Target sequence: MRLHSVSIKRFVFRLTPPAIRAMMPERCIGVYILFRNDTPIYVGRSDHCLRRRLSTHNHLQEATHVAWEFTPTVQQAYVLEAHLFHQHRDHLINKIHPALPEGSSISCPFCVRNTKQALARAFNRVA

Starting binder sequence: SKKAVERKFKEVKKNLKKLVKNGMASVLIPYSIDEDSDDFEMKPVASGGTSDEEFLEIVLKYMKPMFKRLILMMQ

Structure prediction before any mutation:
């Protein structure tokens, strides 16, 4: 199983409030990428509700499409957010590094370490 | 829980059916992505030449794996 194959960059949808409300149930957490056409411009996460986060997003007028991934834990959402932030850093309009989840003792594993090993540890240690 | 995720997917299917019946907005869905590349390919779904059922089927084809991956991550 390849862990980085769970990337959300392969499936993008038009960013409209009716589509967001239809495609996302309430109280699902996870990570997202906003696009201007085919260019990623923003990476973020929601620790509570992706649907609410995207429906009220400050960049709704600038973004045209969204890709997202649900995660069962906030820690997994943070790790994936941090990975995508570092991967797309040069093209993003948001330059502020992802904030740690509330009450978390983890740190971003990608600032100074091997990305492949960090993803494996976060998403089901490779046997 | 797995049951909770399955209920959420049923909710999404229900909401998408309503959206399609009430004049669904166009959806751009990529058909081909090189899994070893950071590049995305976007291919729009033509709403004018597609029935409501075909449009729903295409969208659900991309949505269903998201819920399956969520369940897999919980295990």
């Amino acid at each position: 199983m390849r862990l980085h194959s769970v990337s959300i960059k392969r499936f993008v949808f038009r960013l409209t409030p009716p589509a967001i409300r239809a495609m996302m149930p309430e109280r699902c957490i996870g990570v997202y990428i906003l696009f201007r056409n085919d260019t990623p411009i923003y990476v973020g996460r929601s620790d509570h509700c992706l649907r609410r986060r995207l429906s009220t997003h400050n960049h709704l007028q600038e973004a045209t499409h969204v890709a997202w991934e649900f995660t069962p834990t906030v820690q997994q959402a943070y790790v994936l957010e941090a990975h995508l932030f570092h991967q797309h850093r040069d093209h993003l309009i948001n330059k502020i590094h992802p904030a740690l989840p509330e009450g978390s003792s983890i740190s971003c594993p990608f600032c100074v370490r091997n990305t492949k090993q960090a993803l494996a540890r976060a998403f089901n240690r490779v046997a | 829980s797995k049951k909770a995720v399955e209920r959420k997917f049923k909710e999404v299917k229900k909401n998408l059916k309503k959206l399609v019946k009430n004049g669904m907005a166009s959806v751009l869905i990529p058909y081909s992505i090189d899994e070893d590349s950071d590049d995305f390919e976007m291919k729009p779904v033509a709403s004018g030449g597609t029935s409501d059922e075909e449009f729903l089927e295409i969208v659900l084809k991309y949505m269903k794996p998201m819920f399956k991956r969520l369940i897999l991550m919980m295990q």

The target is a putative GIY-YIG superfamily endonuclease from Streptosporangiaceae, possibly just one domain of it. The 75-residue binder starts with its first helix against target P18, A22, M23 and P25. Its third helix lies along target F11, F13 and W68 through P72, while its middle section reaches target K9, F35, H65 and Q87. All structures and binding outcomes here are computed predictions, not measurements.

Each variant changes the best design so far, initially the starting binder, and is compared with it.

## Variant 1

Binder M63, in the third helix, rests against target M23 and W68. What would you expect M63→F to do to binding?

Prediction: Probably weaken it. The ring keeps those partners and adds target F11, but the binder shifts and its K8 loses a hydrogen bond to target E26's backbone. A rigid ring may fit here less easily than flexible methionine.

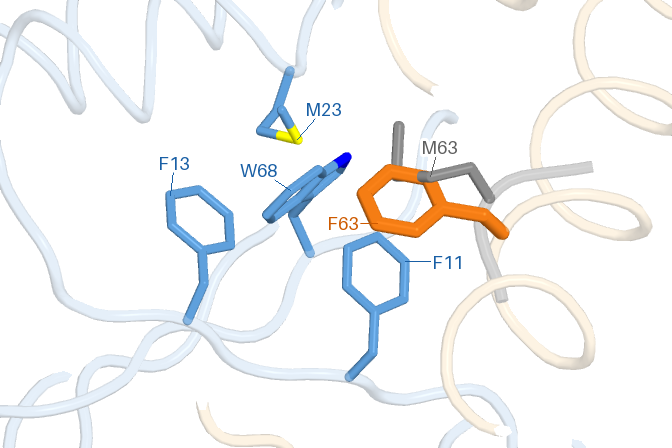
M63→F near target F11, F13, M23 and W68, with the old side chain gray, the new one orange and target residues blue. Each close-up shows one of several predicted models, with close polar atoms joined by dashes; only those that persist from model to model count as bonds in the text.

## Variant 2

Binder F40, in a loop, contacts target F35. In a word or two, what does F40→E do to binding?

Prediction: Steep decline. No reliable bound arrangement emerges. A charged carboxylate is probably a poor substitute for a ring against this nonpolar partner.

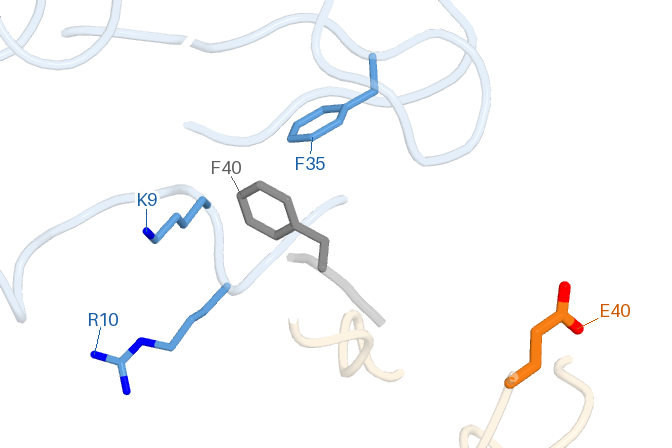
F40→E overlaid on the earlier pose, near target K9, R10 and F35.

## Variant 3

Binder S26 grazes target R14, binder D38 hydrogen-bonds to target Q87, and binder F67 lies against target P25 and F70. Is S26→Y/D38→W/F67→I harmful or helpful?

Prediction: Very harmful, apparently. The binder's placement becomes uncertain. Losing the polar bond or the aromatic contact could be responsible, but the changes cannot be separated.

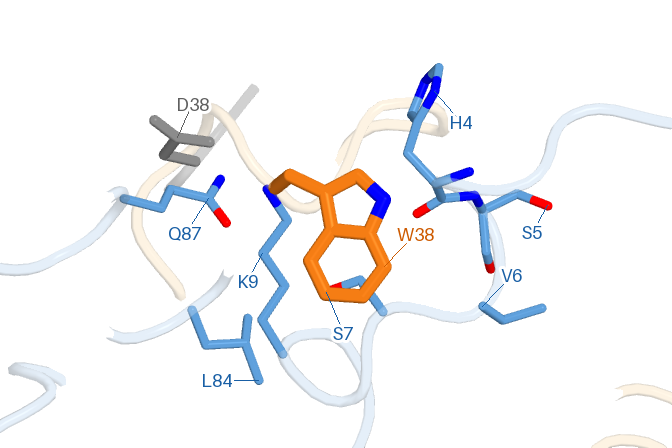
D38→W overlaid on the earlier pose, near target S7, K9, L84 and Q87.

## Variant 4

Binder L19 touches target P18 and A22, binder I33 brushes target K9 and R10, and binder D36 forms a salt bridge with target R2. How does L19→M/I33→D/D36→E alter the interaction?

Prediction: It is diminished. In a shifted pose, binder M19 meets target M23, binder D33 has no lasting partner, and binder E36 only grazes target H4. The lost salt bridge may contribute, though no change is isolated.

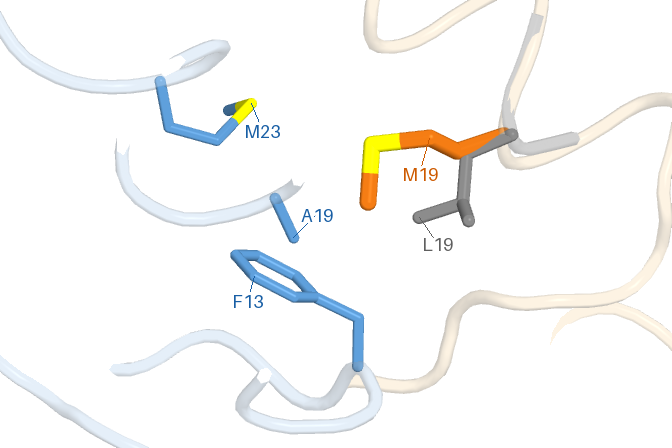
L19→M near target F13, A19 and M23, with the old binder overlaid on the new pose.

## Variant 5

Binder M66, in the third helix, sits against target W68. What effect, if any, should M66→L have on binding?

Prediction: It probably weakens it. Leucine touches target W68 and F70, but the binder moves. Its K8 trades the backbone of target E26 for that of R21 and approaches the like-charged target R51. A branched side chain may seat the helix less well.

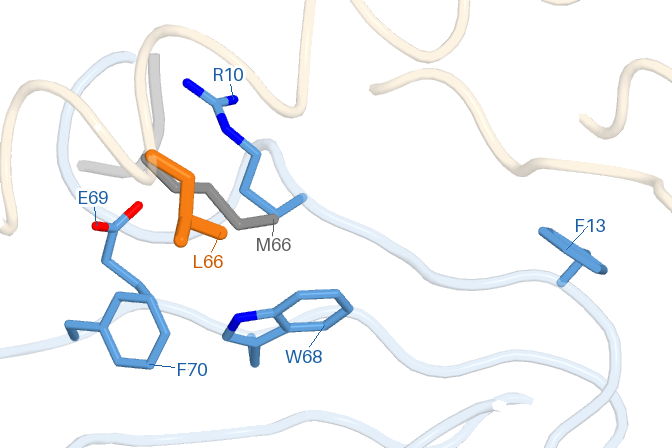
M66→L near target R10, F13, W68, E69 and F70.

## Variant 6

Binder S47, in a loop, and L60 and K68, in the third helix, have no lasting target contact. Briefly, what does S47→G/L60→I/K68→L mean for binding?

Prediction: Sharp decline. No dependable pose is found, which the contacts do not explain. The changes might disturb the binder's own fold.

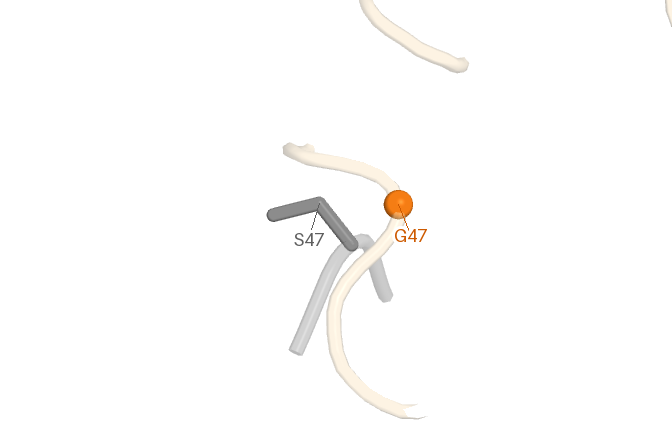
S47→G overlaid on the earlier pose, with no target residue close enough to draw.

## Variant 7

Binder L28 touches target H65, binder P30 touches target F11, and binder M73 lies on target E69, T71 and P72. Does L28→H/P30→Y/M73→E help or harm?

Prediction: It appears to harm. In a shifted pose, binder H28 and Y30 form backbone hydrogen bonds with target V12 and R10, respectively. Binder Y30 also bonds to target H88, and binder E73 to target Q76, while binder M74 leaves target P72. The new bonds may not repay the disturbed nonpolar packing.

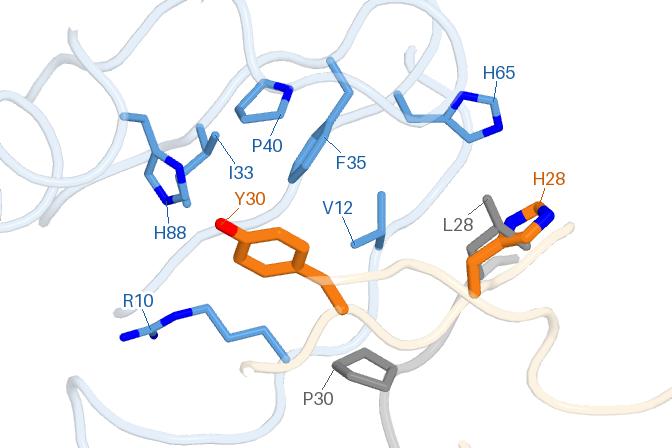
P30→Y and L28→H near target R10, V12, F35, H65 and H88, with the old binder overlaid on the new pose.

## Variant 8

Binder V12 rests on target M23 and P25, binder L28 on target H65, and binder F40 on target F35. How does V12→T/L28→A/F40→E affect the interaction?

Prediction: It is greatly diminished, with no trustworthy pose. F40→E did this alone, so the result says little about the other two changes.

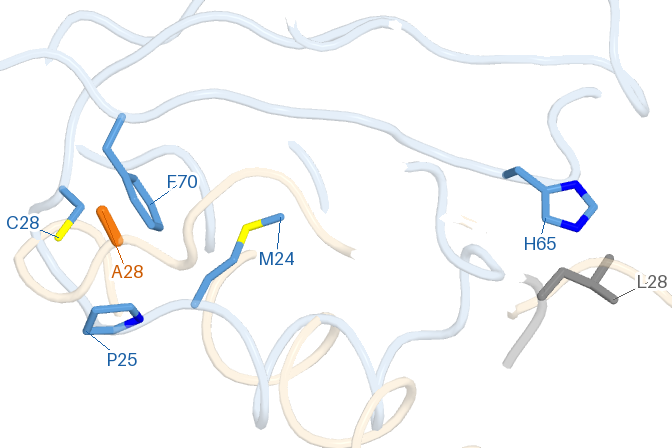
L28→A overlaid on the earlier pose, near target M24, P25, C28, H65 and F70.

## Variant 9

Binder M66 contacts target W68. What would you expect from M66→I?

Prediction: Probably much weaker binding, with no settled placement. Leucine and isoleucine both fall short, suggesting that methionine's unbranched shape matters. Isoleucine branches next to the backbone, which may be especially awkward in this helix.

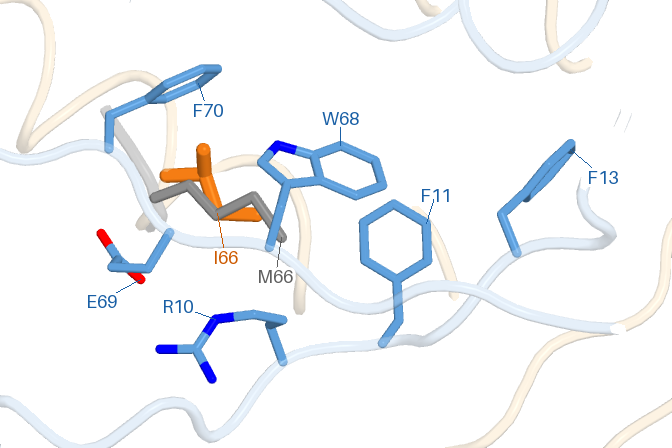
M66→I near target F11, F13, W68, E69 and F70.

## Variant 10

Binder N15 touches target A22, binder D36 pairs with target R2, and binder Q75 has no regular partner. Sum up the effect of N15→M/D36→H/Q75→N on binding.

Prediction: Large decline. The complex cannot be placed reliably. Histidine lacks the negative charge for the salt bridge, one possible cause among the three changes.

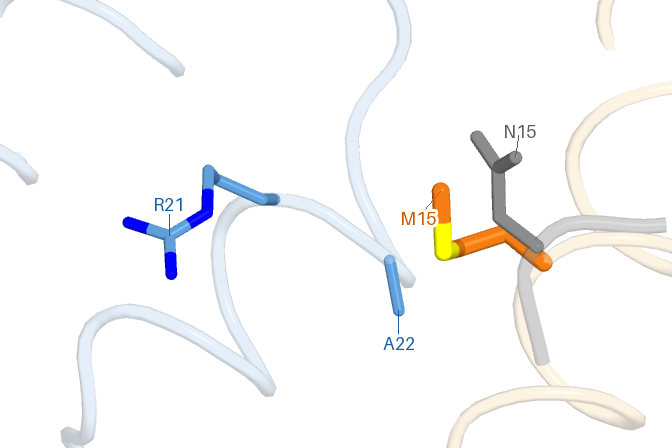
N15→M overlaid on the earlier pose, near target R21 and A22.

## Variant 11

Binder Y62, in the third helix, lies against target F11. Is Y62→V harmful or helpful?

Prediction: Very harmful, apparently. Valine reaches target R10 and F11, but the pose shifts and binder K8 rearranges as in variant 5. A small side chain probably cannot replace tyrosine's broad aromatic surface.

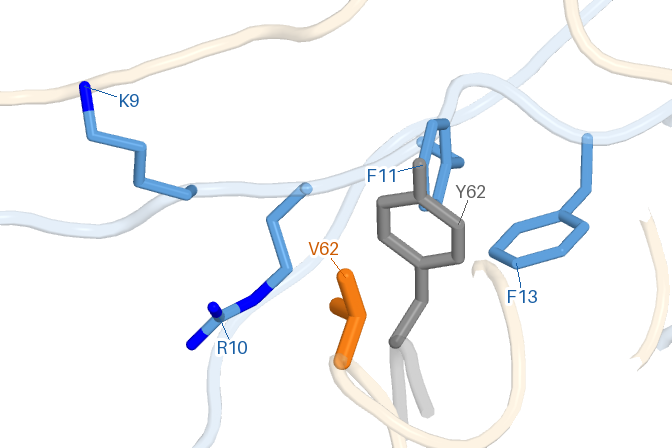
Y62→V near target K9, R10, F11 and F13.

## Variant 12

Binder K8 touches target P25 and C28 and hydrogen-bonds to target E26's backbone. Binder L19 contacts target P18 and A22, and binder R69 forms a salt bridge with target E69. How does K8→F/L19→F/R69→Y alter the interaction?

Prediction: It is greatly diminished, and no credible pose remains. Replacing the positive side chains sacrifices their polar links, a plausible cause that this combination cannot confirm.

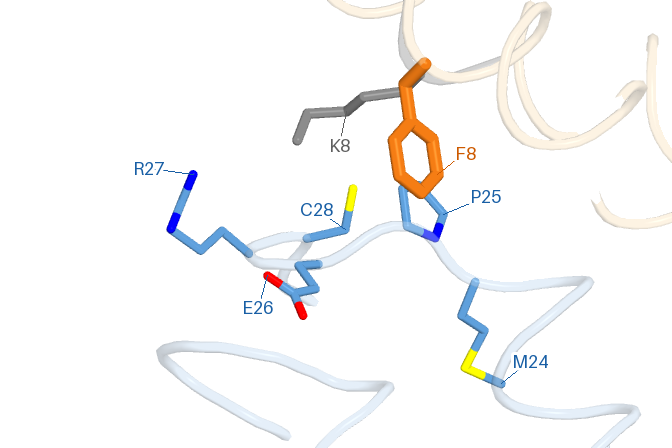
K8→F overlaid on the earlier pose, near target P25, E26, R27 and C28.

## Variant 13

Binder F40, Y62 and M66 meet target F35, F11 and W68, respectively. What should F40→T/Y62→L/M66→E do to binding?

Prediction: Probably weaken it greatly. The bound arrangement is unresolved. Each change alters a partner of a target ring, and each position has already proved sensitive alone.

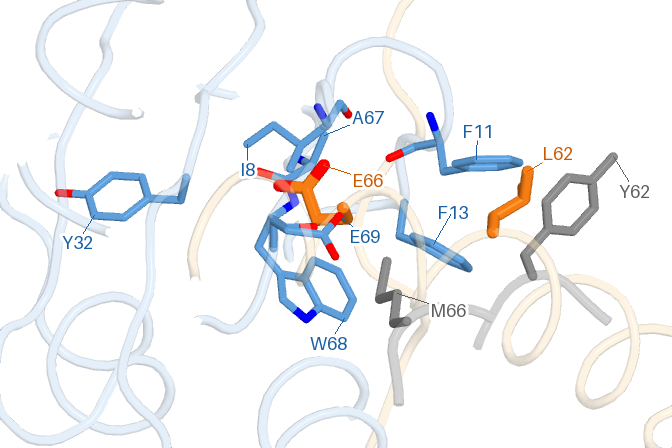
M66→E and Y62→L overlaid on the earlier pose, near target F11, F13, W68 and E69.

## Variant 14

Binder L19 contacts target P18 and A22, binder I29 skims target V12 and F13, and binder S37 hydrogen-bonds through its backbone to target K9. What does L19→F/I29→K/S37→I bring?

Prediction: Improvement. Binder F19 covers target P18, A19 and A22, while binder K29 and I37 only graze target V12 and Q87, respectively. Binder L16 and L28 now reach target M23, and binder V12 reaches target M24. Fuller coverage of this nonpolar helix may explain the gain, but L19→F is not isolated and also appeared in variant 12. All three changes are carried forward.

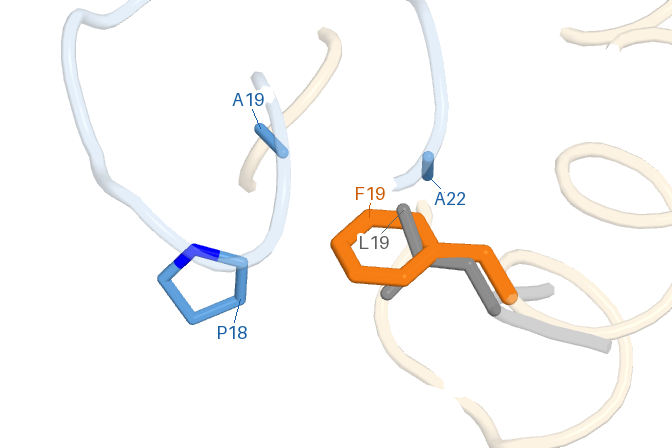
L19→F near target P18, A19 and A22.

## Variant 15

Binder V12, in the first helix, now touches target M23, M24 and P25. Does V12→T help or harm?

Prediction: It appears to help, and the change is kept. Threonine retains only target M23, while binder M63 regains contact with target W68. Threonine is similar in size but more polar, and might let the helices settle differently, though the contacts offer no clear explanation. F40→E probably masked any benefit in variant 8.

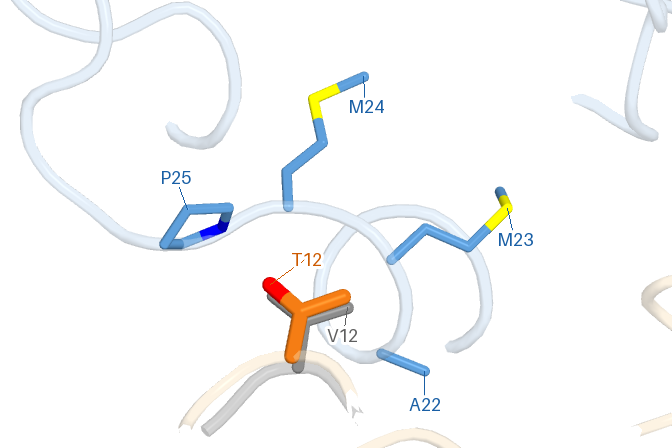
V12→T near target A22, M23, M24 and P25.

## Variant 16

Binder L28 now rests on target A19 and M23, and binder M63 on target M23 and W68. Binder I33 pairs its backbone with target R10 and touches target R10, V12 and F35. How does L28→P/I33→S/M63→I alter the interaction?

Prediction: It is greatly diminished. The pose shifts, binder P28 and I63 merely brush target V12 and M23, respectively, and binder S33 has no stable contact. Binder P30 also leaves target F11 and F13. Proline may distort the second helix, and serine offers little nonpolar surface, but their effects cannot be separated.

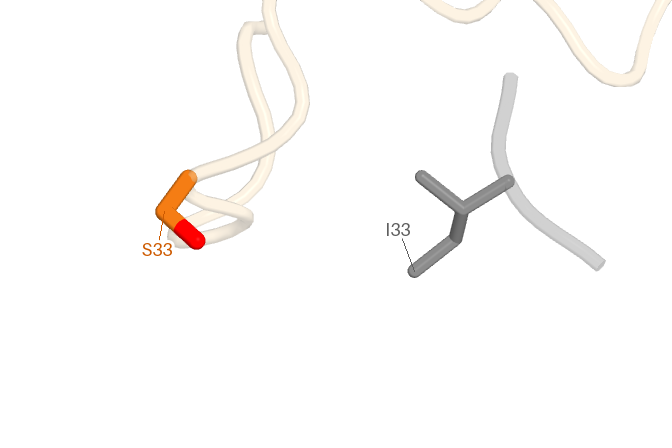
I33→S with the old binder overlaid on the new pose and no target residue close enough to draw.

## The best design and what the target favors

The best design overall is variant 15, carrying V12→T/L19→F/I29→K/S37→I. It has a confidently modelled interface and is predicted to bind far better than the starting binder.

Final binder sequence: SKKAVERKFKETKKNLKKFVKNGMASVLKPYSIDEDIDDFEMKPVASGGTSDEEFLEIVLKYMKPMFKRLILMMQ

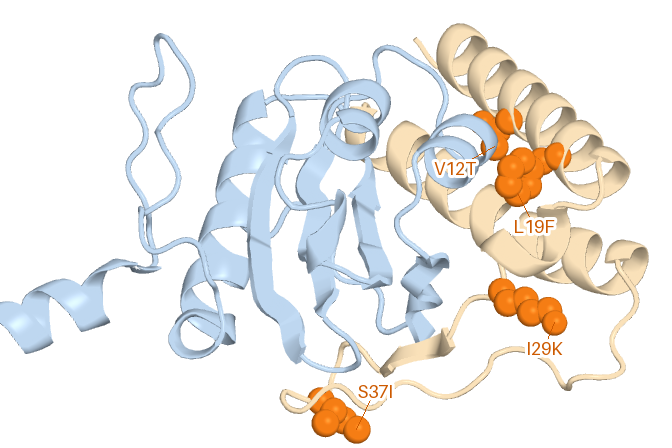
The final complex, with the target pale blue, the binder pale orange and side chains that differ from the start as orange spheres.

The predictions favor broad nonpolar coverage of the target's aromatic residues. Single changes give the clearest evidence: keep binder F40 against target F35, binder Y62 against target F11, and flexible binder M63 and M66 against target W68. They also favor threonine over valine at binder position 12, beside target M23.

Other preferences rest on combined changes or on the modelled structure. Binder L16, F19 and L28 cover the target helix from P18 to M23, and binder F67, L70, M73 and M74 extend the nonpolar surface across target P25 and F70 through P72. Binder Y31 and I33 pair their backbones with target V12 and R10. Polar links come from binder K8 to target E26's backbone, binder E35 to target R10, and binder R69 to target E69.

The predictions argue against a negative charge at binder position 40, a small side chain at 62, a rigid ring at 63 and branching at 66. They also counsel against judging a change by its added contacts, since several variants gained partners while shifting the pose and lowering the predicted binding.